The target is maleylacetoacetate isomerase from Alphaproteobacteria, possibly one domain of it, and the binder is a 65-residue minibinder.

Target sequence: MTDASQPLEFYGYWRSNAMYRLRVALNLKGVPYREIPVDLDAGEQHAPDFVARNPMAAVPALIDGDLPPLTQSLALLEYLEERYPEPPILPADARGRARVRALAATVAADTHPLLVPRVRHYLTERGGFDADAFRAWVTHWVGQGLVGLEANLAHSPETGRFCHGDRITMADICVSGLALIGRVFKLDLPETPVLSGIVQRCLAEEAFARAEPSRQPDAPKG

Starting binder sequence: RRRMTIEDLSPRNQRRHRAMVKNIVADGMMDEDEAEELAVDILNELADNDDELDKVIRLLSFGVY

The predicted pose of the binder on its target:
């Protein structure tokens, strides 16, 4: 660990799925970090102080001294891989890197962005969505993402114990977060046996267990 | 065994009910009445199994955020 006396500092939130991805990566790499909570339930991401730091009003955001914070969970996963290359969360070869990145982007670029607070608020305030309509929206897009991920995992010889071979990559980090969305709501989601097996193996890892929202310092005590 | 109402729950399970309802409502996929009913259903099903109940409460933490 290159500098254990100076932990990285992130703006995050205990329930943030995008911050969960970063926690897992940091835990896998043994990199110490500290989260500064931005209460997304209270709308703190819209406070002028935070918007000045991240105009997209989103977490995670990595503080970098006096420079503008680094943002976007996929970009931050790449940054962590470059800064802390061992253990790797990408394979070494160009095809494997492209495949892992595509699987991660299916979650973080294509699917999860349709579910975030700013989209929900627009749909309810401008689109007239009630809770049932938003639940149908989430069910549809999570379902489409899961179908695509399952097909790509089931039909590739590159899938192993994890998304790409037998080592955890950023693909596993991203798909695990998506697969857990709304489990308690009993959403009518497709069967994903290959993906579910991978997610179960990921959740058994200490790096994933330590990243769980309920285990974060800013999680409410019940 | 009869289905418990909110008033039948222990003080700890009443706190769990409030916490679950808050997280469910925050995700925007149920109104408060539906969320309260789901939380009571979970507590009725799992009241005698604290470990499984805690696991379900932890899963509720993985919202849509």
């Amino acid at each position: 660990m290159t500098d254990a006396s100076q932990p990285l500092e992130f703006y995050g939130y205990w329930r943030s799925n995008a911050m969960y991805r970063l926690r897992v990566a940091l835990n896998l790499k043994g990199v110490p970090y500290r989260e500064i909570p931005v209460d997304l339930d209270a709308g703190e991401q819209h406070a002028p102080d935070f918007v000045a730091r991240n105009p997209m009003a989103a977490v995670p955001a990595l503080i970098d001294g006096d420079l503008p914070p680094l943002t976007q969970s996929l970009a931050l996963l790449e940054y962590l891989e470059e800064r802390y290359p061992e253990p790797p969360i990408l394979p070494a070869d160009a095809r494997g890197r492209a495949r892992v990145r595509a699987l991660a982007a299916t979650v973080a670029a294509d699917t999860h962005p349709l579910l975030v607070p700013r989209v929900r608020h627009y749909l309810t305030e401008r689109g007239g969505f009630d809770a049932d309509a938003f639940r149908a929206w989430v069910t549809h897009w999570v379902g489409q993402g899961l179908v695509g991920l399952e097909a790509n995992l089931a039909h590739s010889p590159e899938t192993g114990r994890f998304c790409h071979g037998d080592r955890i990559t950023m693909a596993d980090i991203c798909v695990s977060g998506l697969a857990l969305i709304g489990r308690v709501f009993k959403l009518d989601l497709p069967e994903t046996p290959v993906l579910s097996g991978i997610v179960q193996r990921c959740l058994a890892e200490e790096a994933f267990a330590r990243a769980e929202p309920s285990r974060q310092p800013d999680a409410p005590k019940g | 065994r009869r289905r418990m109402t909110i008033e039948d729950l222990s003080p700890r399970n009443q706190r769990r009910h409030r916490a679950m309802v808050k997280n469910i409502v925050a995700d925007g996929m149920m109104d408060e009445d539906e969320a309260e009913e789901l939380a009571v259903d979970i507590l009725n099903e799992l009241a005698d199994n604290d470990d499984e109940l805690d696991k379900v409460i932890r899963l509720l933490s993985f919202g849509v955020y």

The structures and the binding outcomes below are all computed, not measured, and any of them may be mistaken.

Could Leu59Ile, in helix 3 of the binder, cost it some of its grip on the target?

Prediction: No, the grip stays as before. The template, meaning the best design so far, therefore remains the starting design. Leu59 only grazes the target's Leu180 and Val184, while Ile59 rests against the target's Arg183. Nearby, binder Val64 trades Val138 for Leu115, and Tyr65 swaps a backbone hydrogen bond to His112 for a hydrogen bond to Arg15. The likely reason for the tie is that leucine and isoleucine are equally greasy and alike in size.

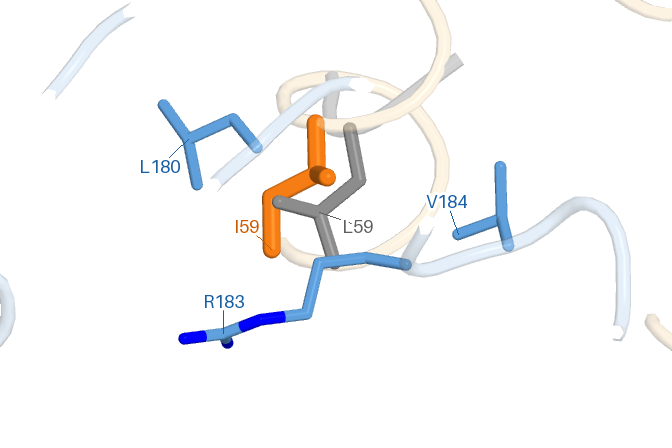
Close-up of Leu59Ile with target residues Leu180, Arg183 and Val184; the old side chain is gray, the new one orange and the target's residues blue. Here and below, any dashes link polar atoms that lie close in one sampled model; some don't hold up in repeat predictions, and the text doesn't count them.

Tell me whether Val56Ile, also in helix 3, leaves the binder binding the target better or worse than the template.

Prediction: Neither; binding looks about equal, and Val56 stays. Valine makes slight contact with the target's Val184, and the larger isoleucine presses on that same residue more firmly. Tyr65 gains a hydrogen bond to the target's Arg15, but Val64 loses its contact with Val138. One extra carbon at the edge of the interface probably adds too little to matter.

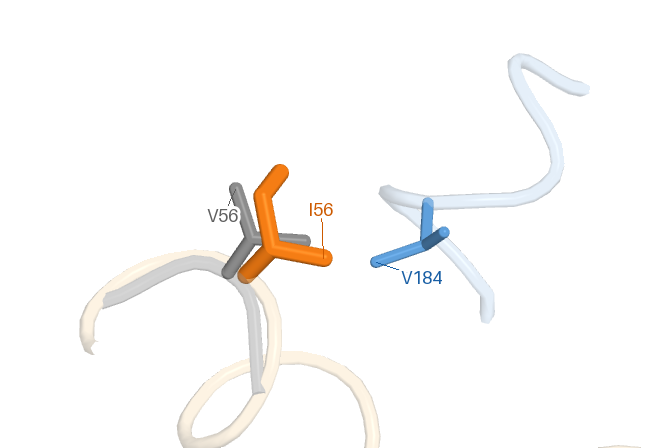
Close-up of Val56Ile with target residue Val184.

What happens to binding in the Phe62Ile variant, where the mutation falls in the binder's C-terminal loop?

Prediction: It likely goes down, and by a large margin, so Phe62 stays in the template. Phe62 lies against four target residues: Tyr20, Leu180, Glu212 and Pro213. With isoleucine there, the modelling gives no placement of the binder that can be trusted, so there are no new contacts to compare. A plausible reading is that this site needs a broad aromatic ring, which isoleucine lacks.

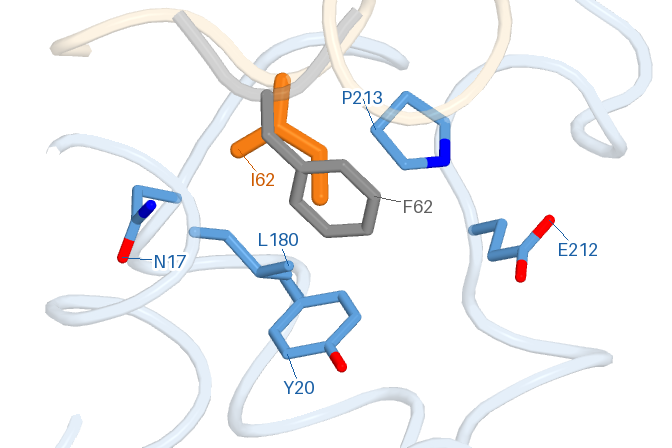
Close-up of Phe62Ile with target residues Asn17, Tyr20, Leu180, Glu212 and Pro213.

If you tried Asn23Asp in helix 1 of the binder, what outcome for binding would you anticipate?

Prediction: A decline, so the template keeps Asn23. Asparagine sits against the target's Trp14 and Arg15. Asp23 no longer makes that contact, though its backbone hydrogen-bonds to Arg15. The backbones of Leu60 and Ser61 both lose their hydrogen bonds to the same arginine. A negative charge beside an arginine sounds attractive, yet the model shows no salt bridge here; the lost contacts may outweigh whatever the charge offers.

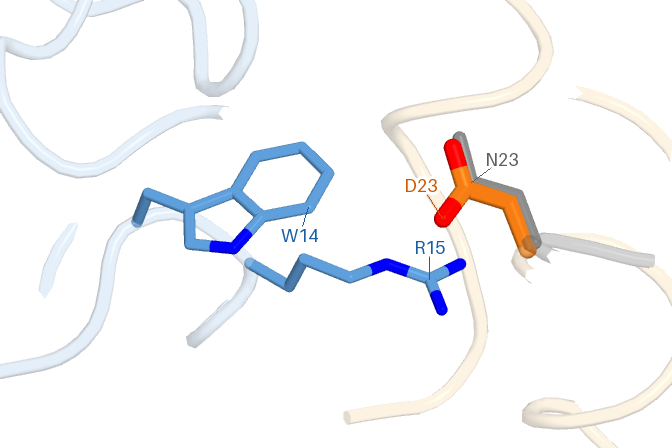
Close-up of Asn23Asp with target residues Trp14 and Arg15.

Can you tell me whether Met30Tyr, in the loop after helix 1, improves or worsens binding to the target?

Prediction: Improves it, so Tyr30 is carried forward into the template. Met30 touches only the target's Phe185. Tyr30 keeps that contact, adds one with Arg135, and its side chain hydrogen-bonds to the backbone of Phe185. Elsewhere, Met29 reaches Leu187, Leu38 meets Lys186, and Glu45 forms a salt bridge with Lys186. Tyrosine probably suits the spot because it offers both an aromatic ring and a polar hydroxyl.

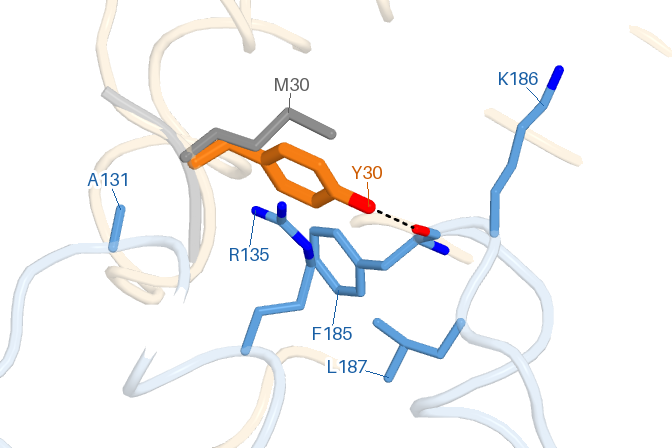
Close-up of Met30Tyr with target residues Ala131, Arg135, Phe185, Lys186 and Leu187.

Could Arg58Lys, in helix 3, cost the binder some of its grip on the target?

Prediction: No, the grip stays as before, and the template keeps Arg58. The arginine forms a salt bridge with the target's Glu212 but also lies near Arg215, which carries the same charge. Lys58 makes only faint contact with Glu212 and Ser214. Around it, Ser61 gains Trp14 and Val64 gains Leu115, while Tyr65 loses its contact with Asp41. The positive charge is kept, which may be why the weaker contact costs so little.

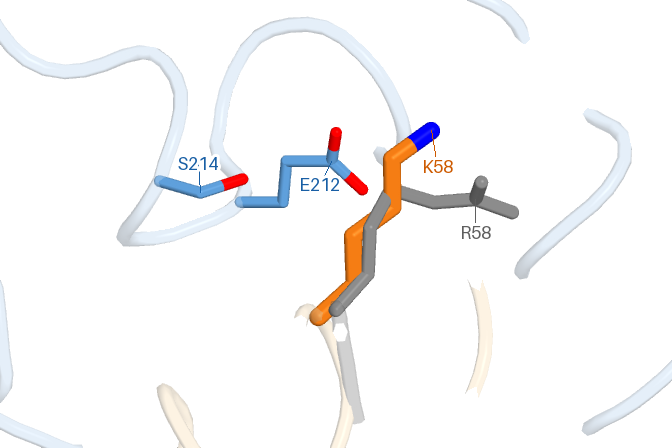
Close-up of Arg58Lys with target residues Glu212 and Ser214.

Tell me whether Arg15Leu, in helix 1 of the binder, leaves it binding the target better or worse than the template.

Prediction: Neither; binding looks about equal, and the binder's Arg15 stays. This residue, not to be confused with the target's own Arg15, just brushes the target's Gly222. Leu15 has no lasting contact at all. With so little contact to lose, the swap from a charged side chain to a greasy one presumably has little to act on.

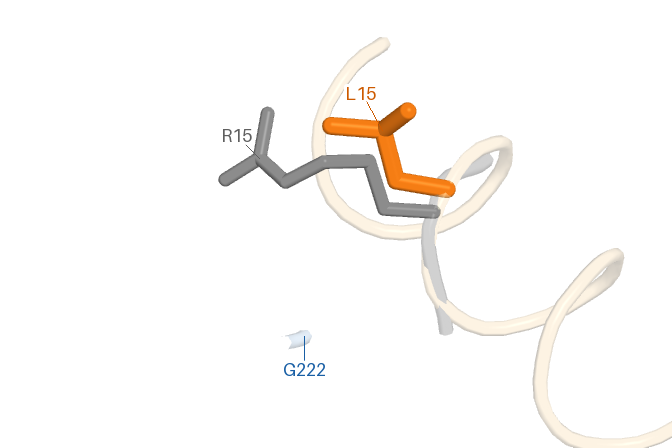
Close-up of Arg15Leu with target residue Gly222.

What happens to binding in the Phe62Met variant, which returns to the C-terminal loop?

Prediction: It likely goes down, though less steeply than with isoleucine at the same position. Phe62 remains in the template. Met62 still touches the target's Tyr20 and Pro213 and picks up Asn17, but it gives up Leu180 and Glu212. The backbone hydrogen bond from Gly63 to Asn17 disappears, as does Val64's contact with Val138. Methionine is long and greasy but not aromatic, which again suggests that the ring itself matters here.

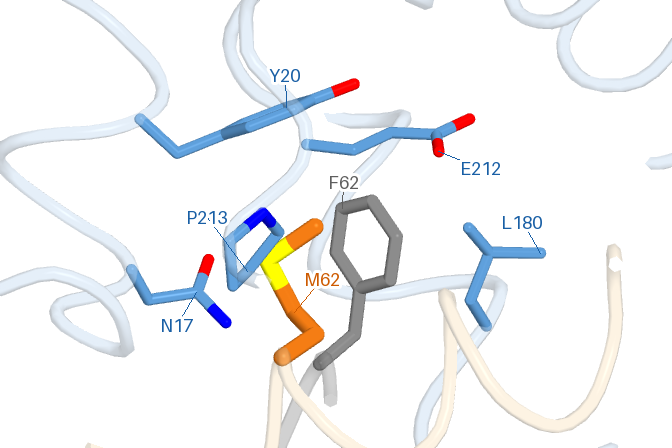
Close-up of Phe62Met with target residues Asn17, Tyr20, Leu180, Glu212 and Pro213.

If you tried Ile42Trp in helix 2 of the binder, what outcome for binding would you anticipate?

Prediction: An improvement, so Trp42 joins Tyr30 in the template. Ile42 has only slight contact with the target's Val184 and Lys186. Trp42 lies against Arg183 and Lys186, and its side chain hydrogen-bonds to the backbone of Val184. Arg58 and Leu59 gain contacts too, while Leu60 loses its contact with Val184 and its backbone hydrogen bond to Arg15. The likely advantage is size: a large aromatic side chain can cover the greasy stems of Arg183 and Lys186.

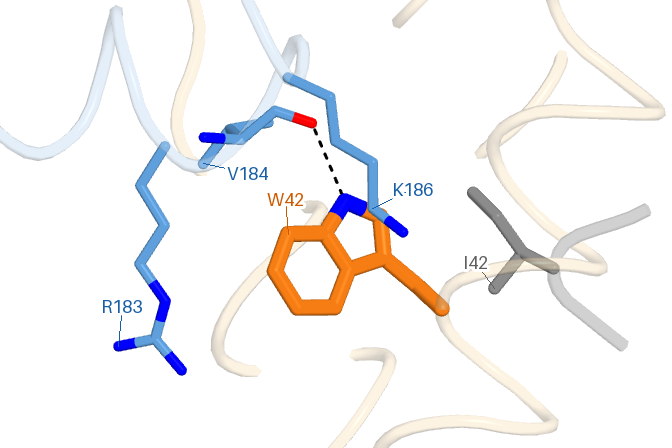
Close-up of Ile42Trp with target residues Arg183, Val184 and Lys186.

Can you tell me whether Ser61Phe, at the end of helix 3, improves or worsens binding to the target?

Prediction: Worsens it, and by a large margin, so Ser61 stays. The serine touches the target's Pro213 and Ser214, and its side chain hydrogen-bonds to the backbone of Ser214. Phe61 keeps Ser214 and gains Trp14, but loses Pro213 and that hydrogen bond. Tyr65 adds contacts with Tyr13 and Arg15, evidently not enough to compensate. The spot seems to favor a small polar side chain over a bulky greasy one.

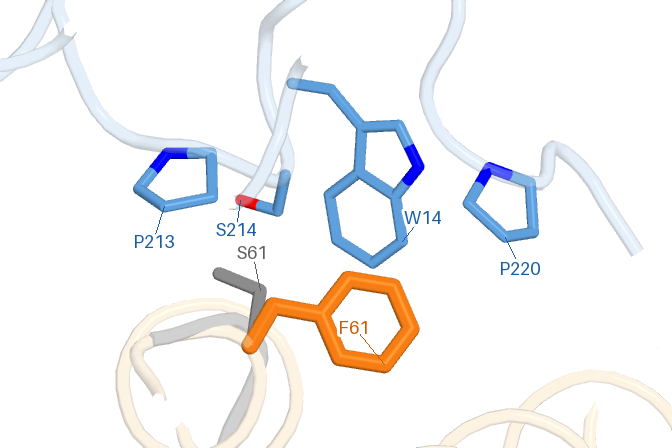
Close-up of Ser61Phe with target residues Trp14, Pro213, Ser214 and Pro220.

Could Val64Leu, in the C-terminal loop, cost the binder some of its grip on the target?

Prediction: No, the grip tightens, and Leu64 enters the template alongside Tyr30 and Trp42. Val64 touches the target's Leu115, Val138 and Ile181. Leu64 keeps Val138 and Ile181, gives up Leu115, and gains two aromatic neighbors, Phe134 and Phe185. The backbone hydrogen bond to His112 is unchanged. The longer leucine probably fills this greasy pocket more fully than valine does.

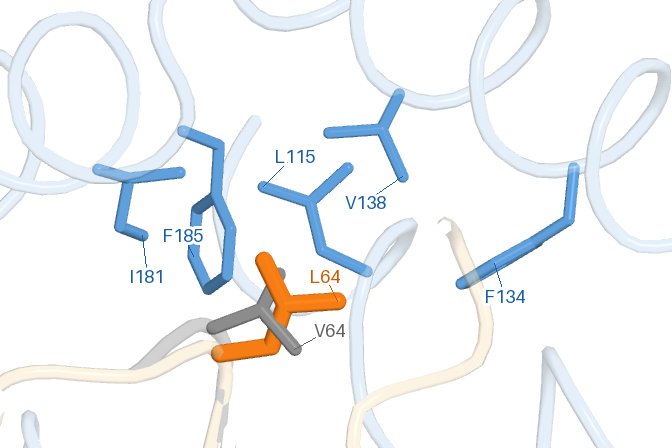
Close-up of Val64Leu with target residues Leu115, Phe134, Val138, Ile181 and Phe185.

Tell me whether Ile24Leu, in helix 1, leaves the binder binding the target better or worse than the template.

Prediction: Worse, by a large margin, so Ile24 stays. This one is puzzling, because Leu24 touches the target's Phe185 more firmly than Ile24 does, and Leu60 gains contacts with Val184 and Phe185. On the other side, the binder's Arg16 loses Gly222, Asn23 loses the target's Arg15, and Asp27 loses Phe185. Those losses are modest, and the contacts do not really account for so large a predicted drop.

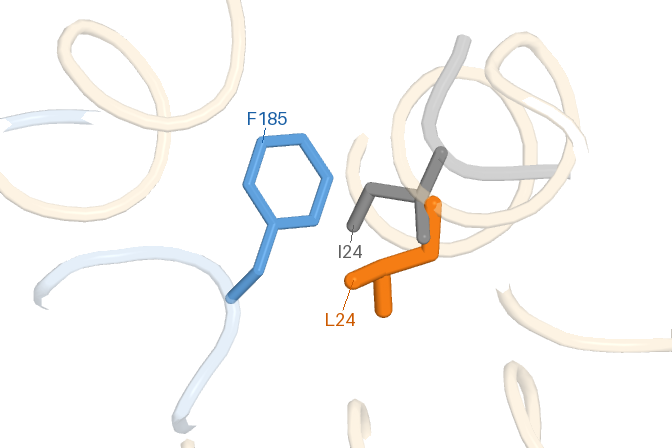
Close-up of Ile24Leu with target residue Phe185.

What happens to binding in the Asn49Lys variant, a mutation in a loop that lies away from the target?

Prediction: It likely goes down, and Asn49 stays. Neither asparagine nor lysine has any steady contact with the target here. Other residues shift: Met29 gains Leu187, Trp42 gains Val184 and Leu59 gains Leu180, while Arg16, Asn23 and Asp27 lose the same contacts as in the previous step. Nothing at position 49 itself explains the decline, so it is best left as an open question.

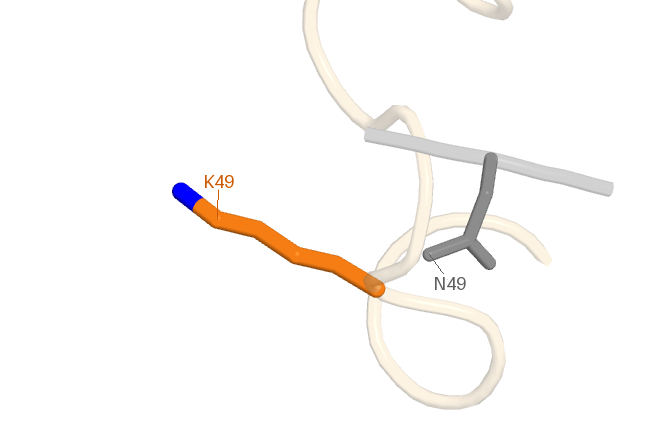
Close-up of Asn49Lys, with the old binder laid onto the new pose and no target residue close enough to be drawn.

If you tried Met29Ile in the loop after helix 1, what outcome for binding would you anticipate?

Prediction: Essentially no change, so the template keeps Met29. Both side chains touch the same four target residues, Phe134, Arg135, Val138 and Phe185, and the backbone hydrogen bond to Arg135 survives. Tyr65 gains a backbone hydrogen bond to Asn17. One greasy side chain replaces another with its contacts intact, which fits the tie.

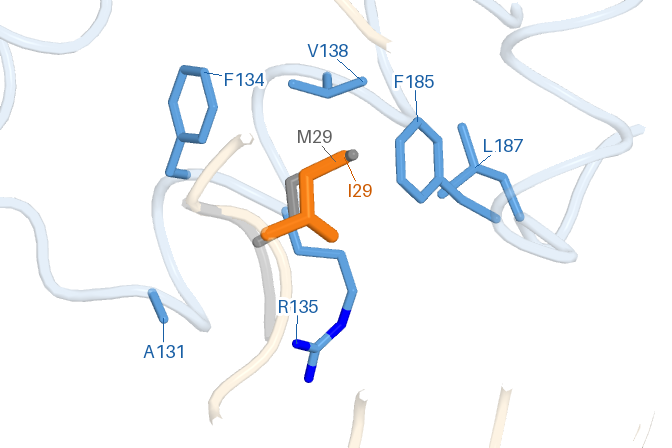
Close-up of Met29Ile with target residues Ala131, Phe134, Arg135, Val138, Phe185 and Leu187.

Can you tell me whether Tyr30Met, which restores the starting residue at position 30, improves or worsens binding to the target?

Prediction: Neither; it looks neutral, and Tyr30 stays. Met30 has only light contact with the target's Ala131, Arg135 and Phe185, and the side-chain hydrogen bond to the Phe185 backbone is gone. Yet the loss barely registers, although the opposite change was a gain in the earlier template. Perhaps methionine, being long and greasy, is nearly sufficient now that Trp42 and Leu64 are present.

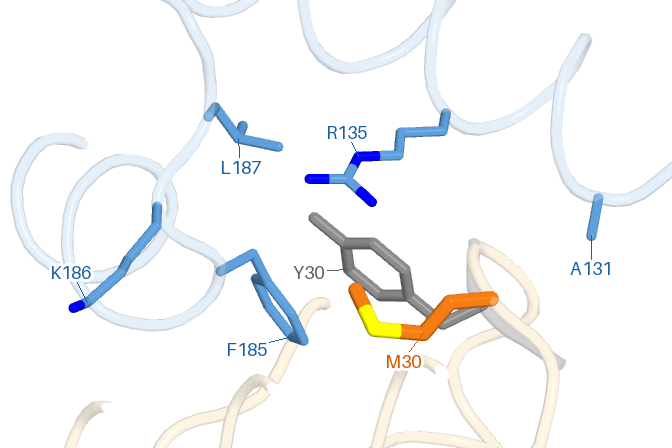
Close-up of Tyr30Met with target residues Ala131, Arg135, Phe185, Lys186 and Leu187.

Could Leu60Phe, near the end of helix 3, cost the binder some of its grip on the target?

Prediction: Yes, the grip loosens, and by a large margin, so Leu60 stays. Leu60 just touches the target's Val184, and Phe60 makes fuller contact with it. The only listed loss is Arg58's contact with Arg215. More contact at the mutated position thus goes with a much poorer prediction; the bulkier ring may be hard to accommodate here, though the contacts do not show how.

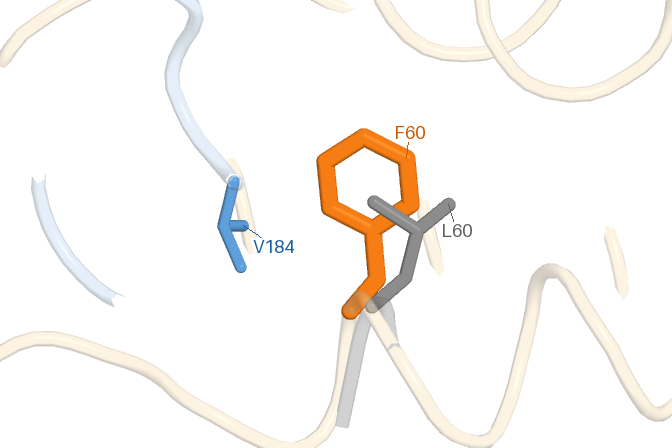
Close-up of Leu60Phe with target residue Val184.

Tell me whether Tyr30Ala, in the loop after helix 1, leaves the binder binding the target better or worse than the template.

Prediction: Worse, by a large margin, so Tyr30 stays. Ala30 manages only a faint touch on the target's Ala131, losing Arg135, Phe185 and the hydrogen bond to the Phe185 backbone. Met29 also loses its backbone hydrogen bond to Arg135. Gains by Leu59, Leu60 and Ser61 do not make up for this. Since methionine is tolerated here and alanine is not, side-chain size is probably what matters most.

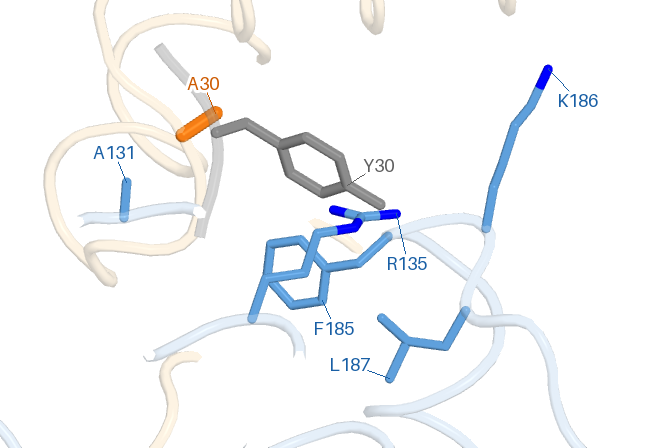
Close-up of Tyr30Ala with target residues Ala131, Arg135, Phe185, Lys186 and Leu187.

The best design overall is the starting binder with Met30Tyr/Ile42Trp/Val64Leu, and it is predicted to bind far better than the start.

Final binder sequence: RRRMTIEDLSPRNQRRHRAMVKNIVADGMYDEDEAEELAVDWLNELADNDDELDKVIRLLSFGLY

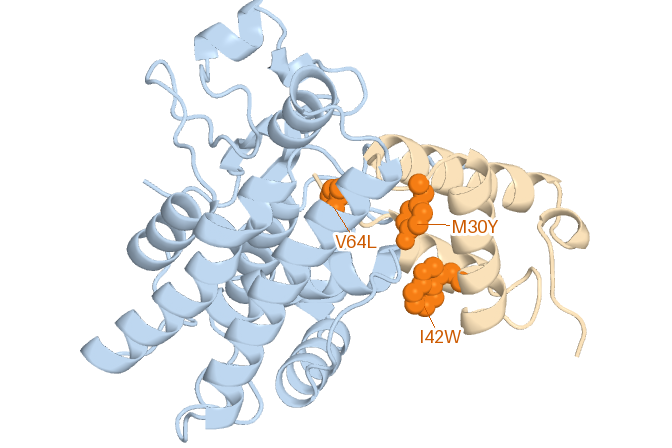
The whole final complex, with the target pale blue, the binder pale orange, and the side chains that differ from the start shown as orange spheres.

What does this target want from a binder? The predictions favor large, mostly greasy side chains around the target's Phe185. Position 64 does better with leucine than valine, position 29 accepts methionine or isoleucine, and position 30 needs reach: tyrosine or methionine, not alanine. Position 42 favors tryptophan over isoleucine, against Arg183 and Lys186. Position 62 favors phenylalanine, with methionine poorer and isoleucine much poorer.

Bulk is not welcome everywhere. Phenylalanine is strongly disfavored at positions 60 and 61, where leucine and serine are the better choices. Asparagine is favored over aspartate at position 23, so an acid near the target's Arg15 is no guaranteed gain. Leucine at 24 and lysine at 49 are best avoided too, though the contacts leave both results unexplained.

Charge pairing also appears in the final model: binder Asp27 with the target's Arg15, Glu34 with Arg135, Glu45 with Lys186, and Arg58 with Glu212. Only the last is probed, and lysine does about as well there; keeping the other three is sensible but untested. The single changes tried at positions 15, 56 and 59 make little predicted difference, so effort is better spent on the residues that meet Phe185 and its neighbors.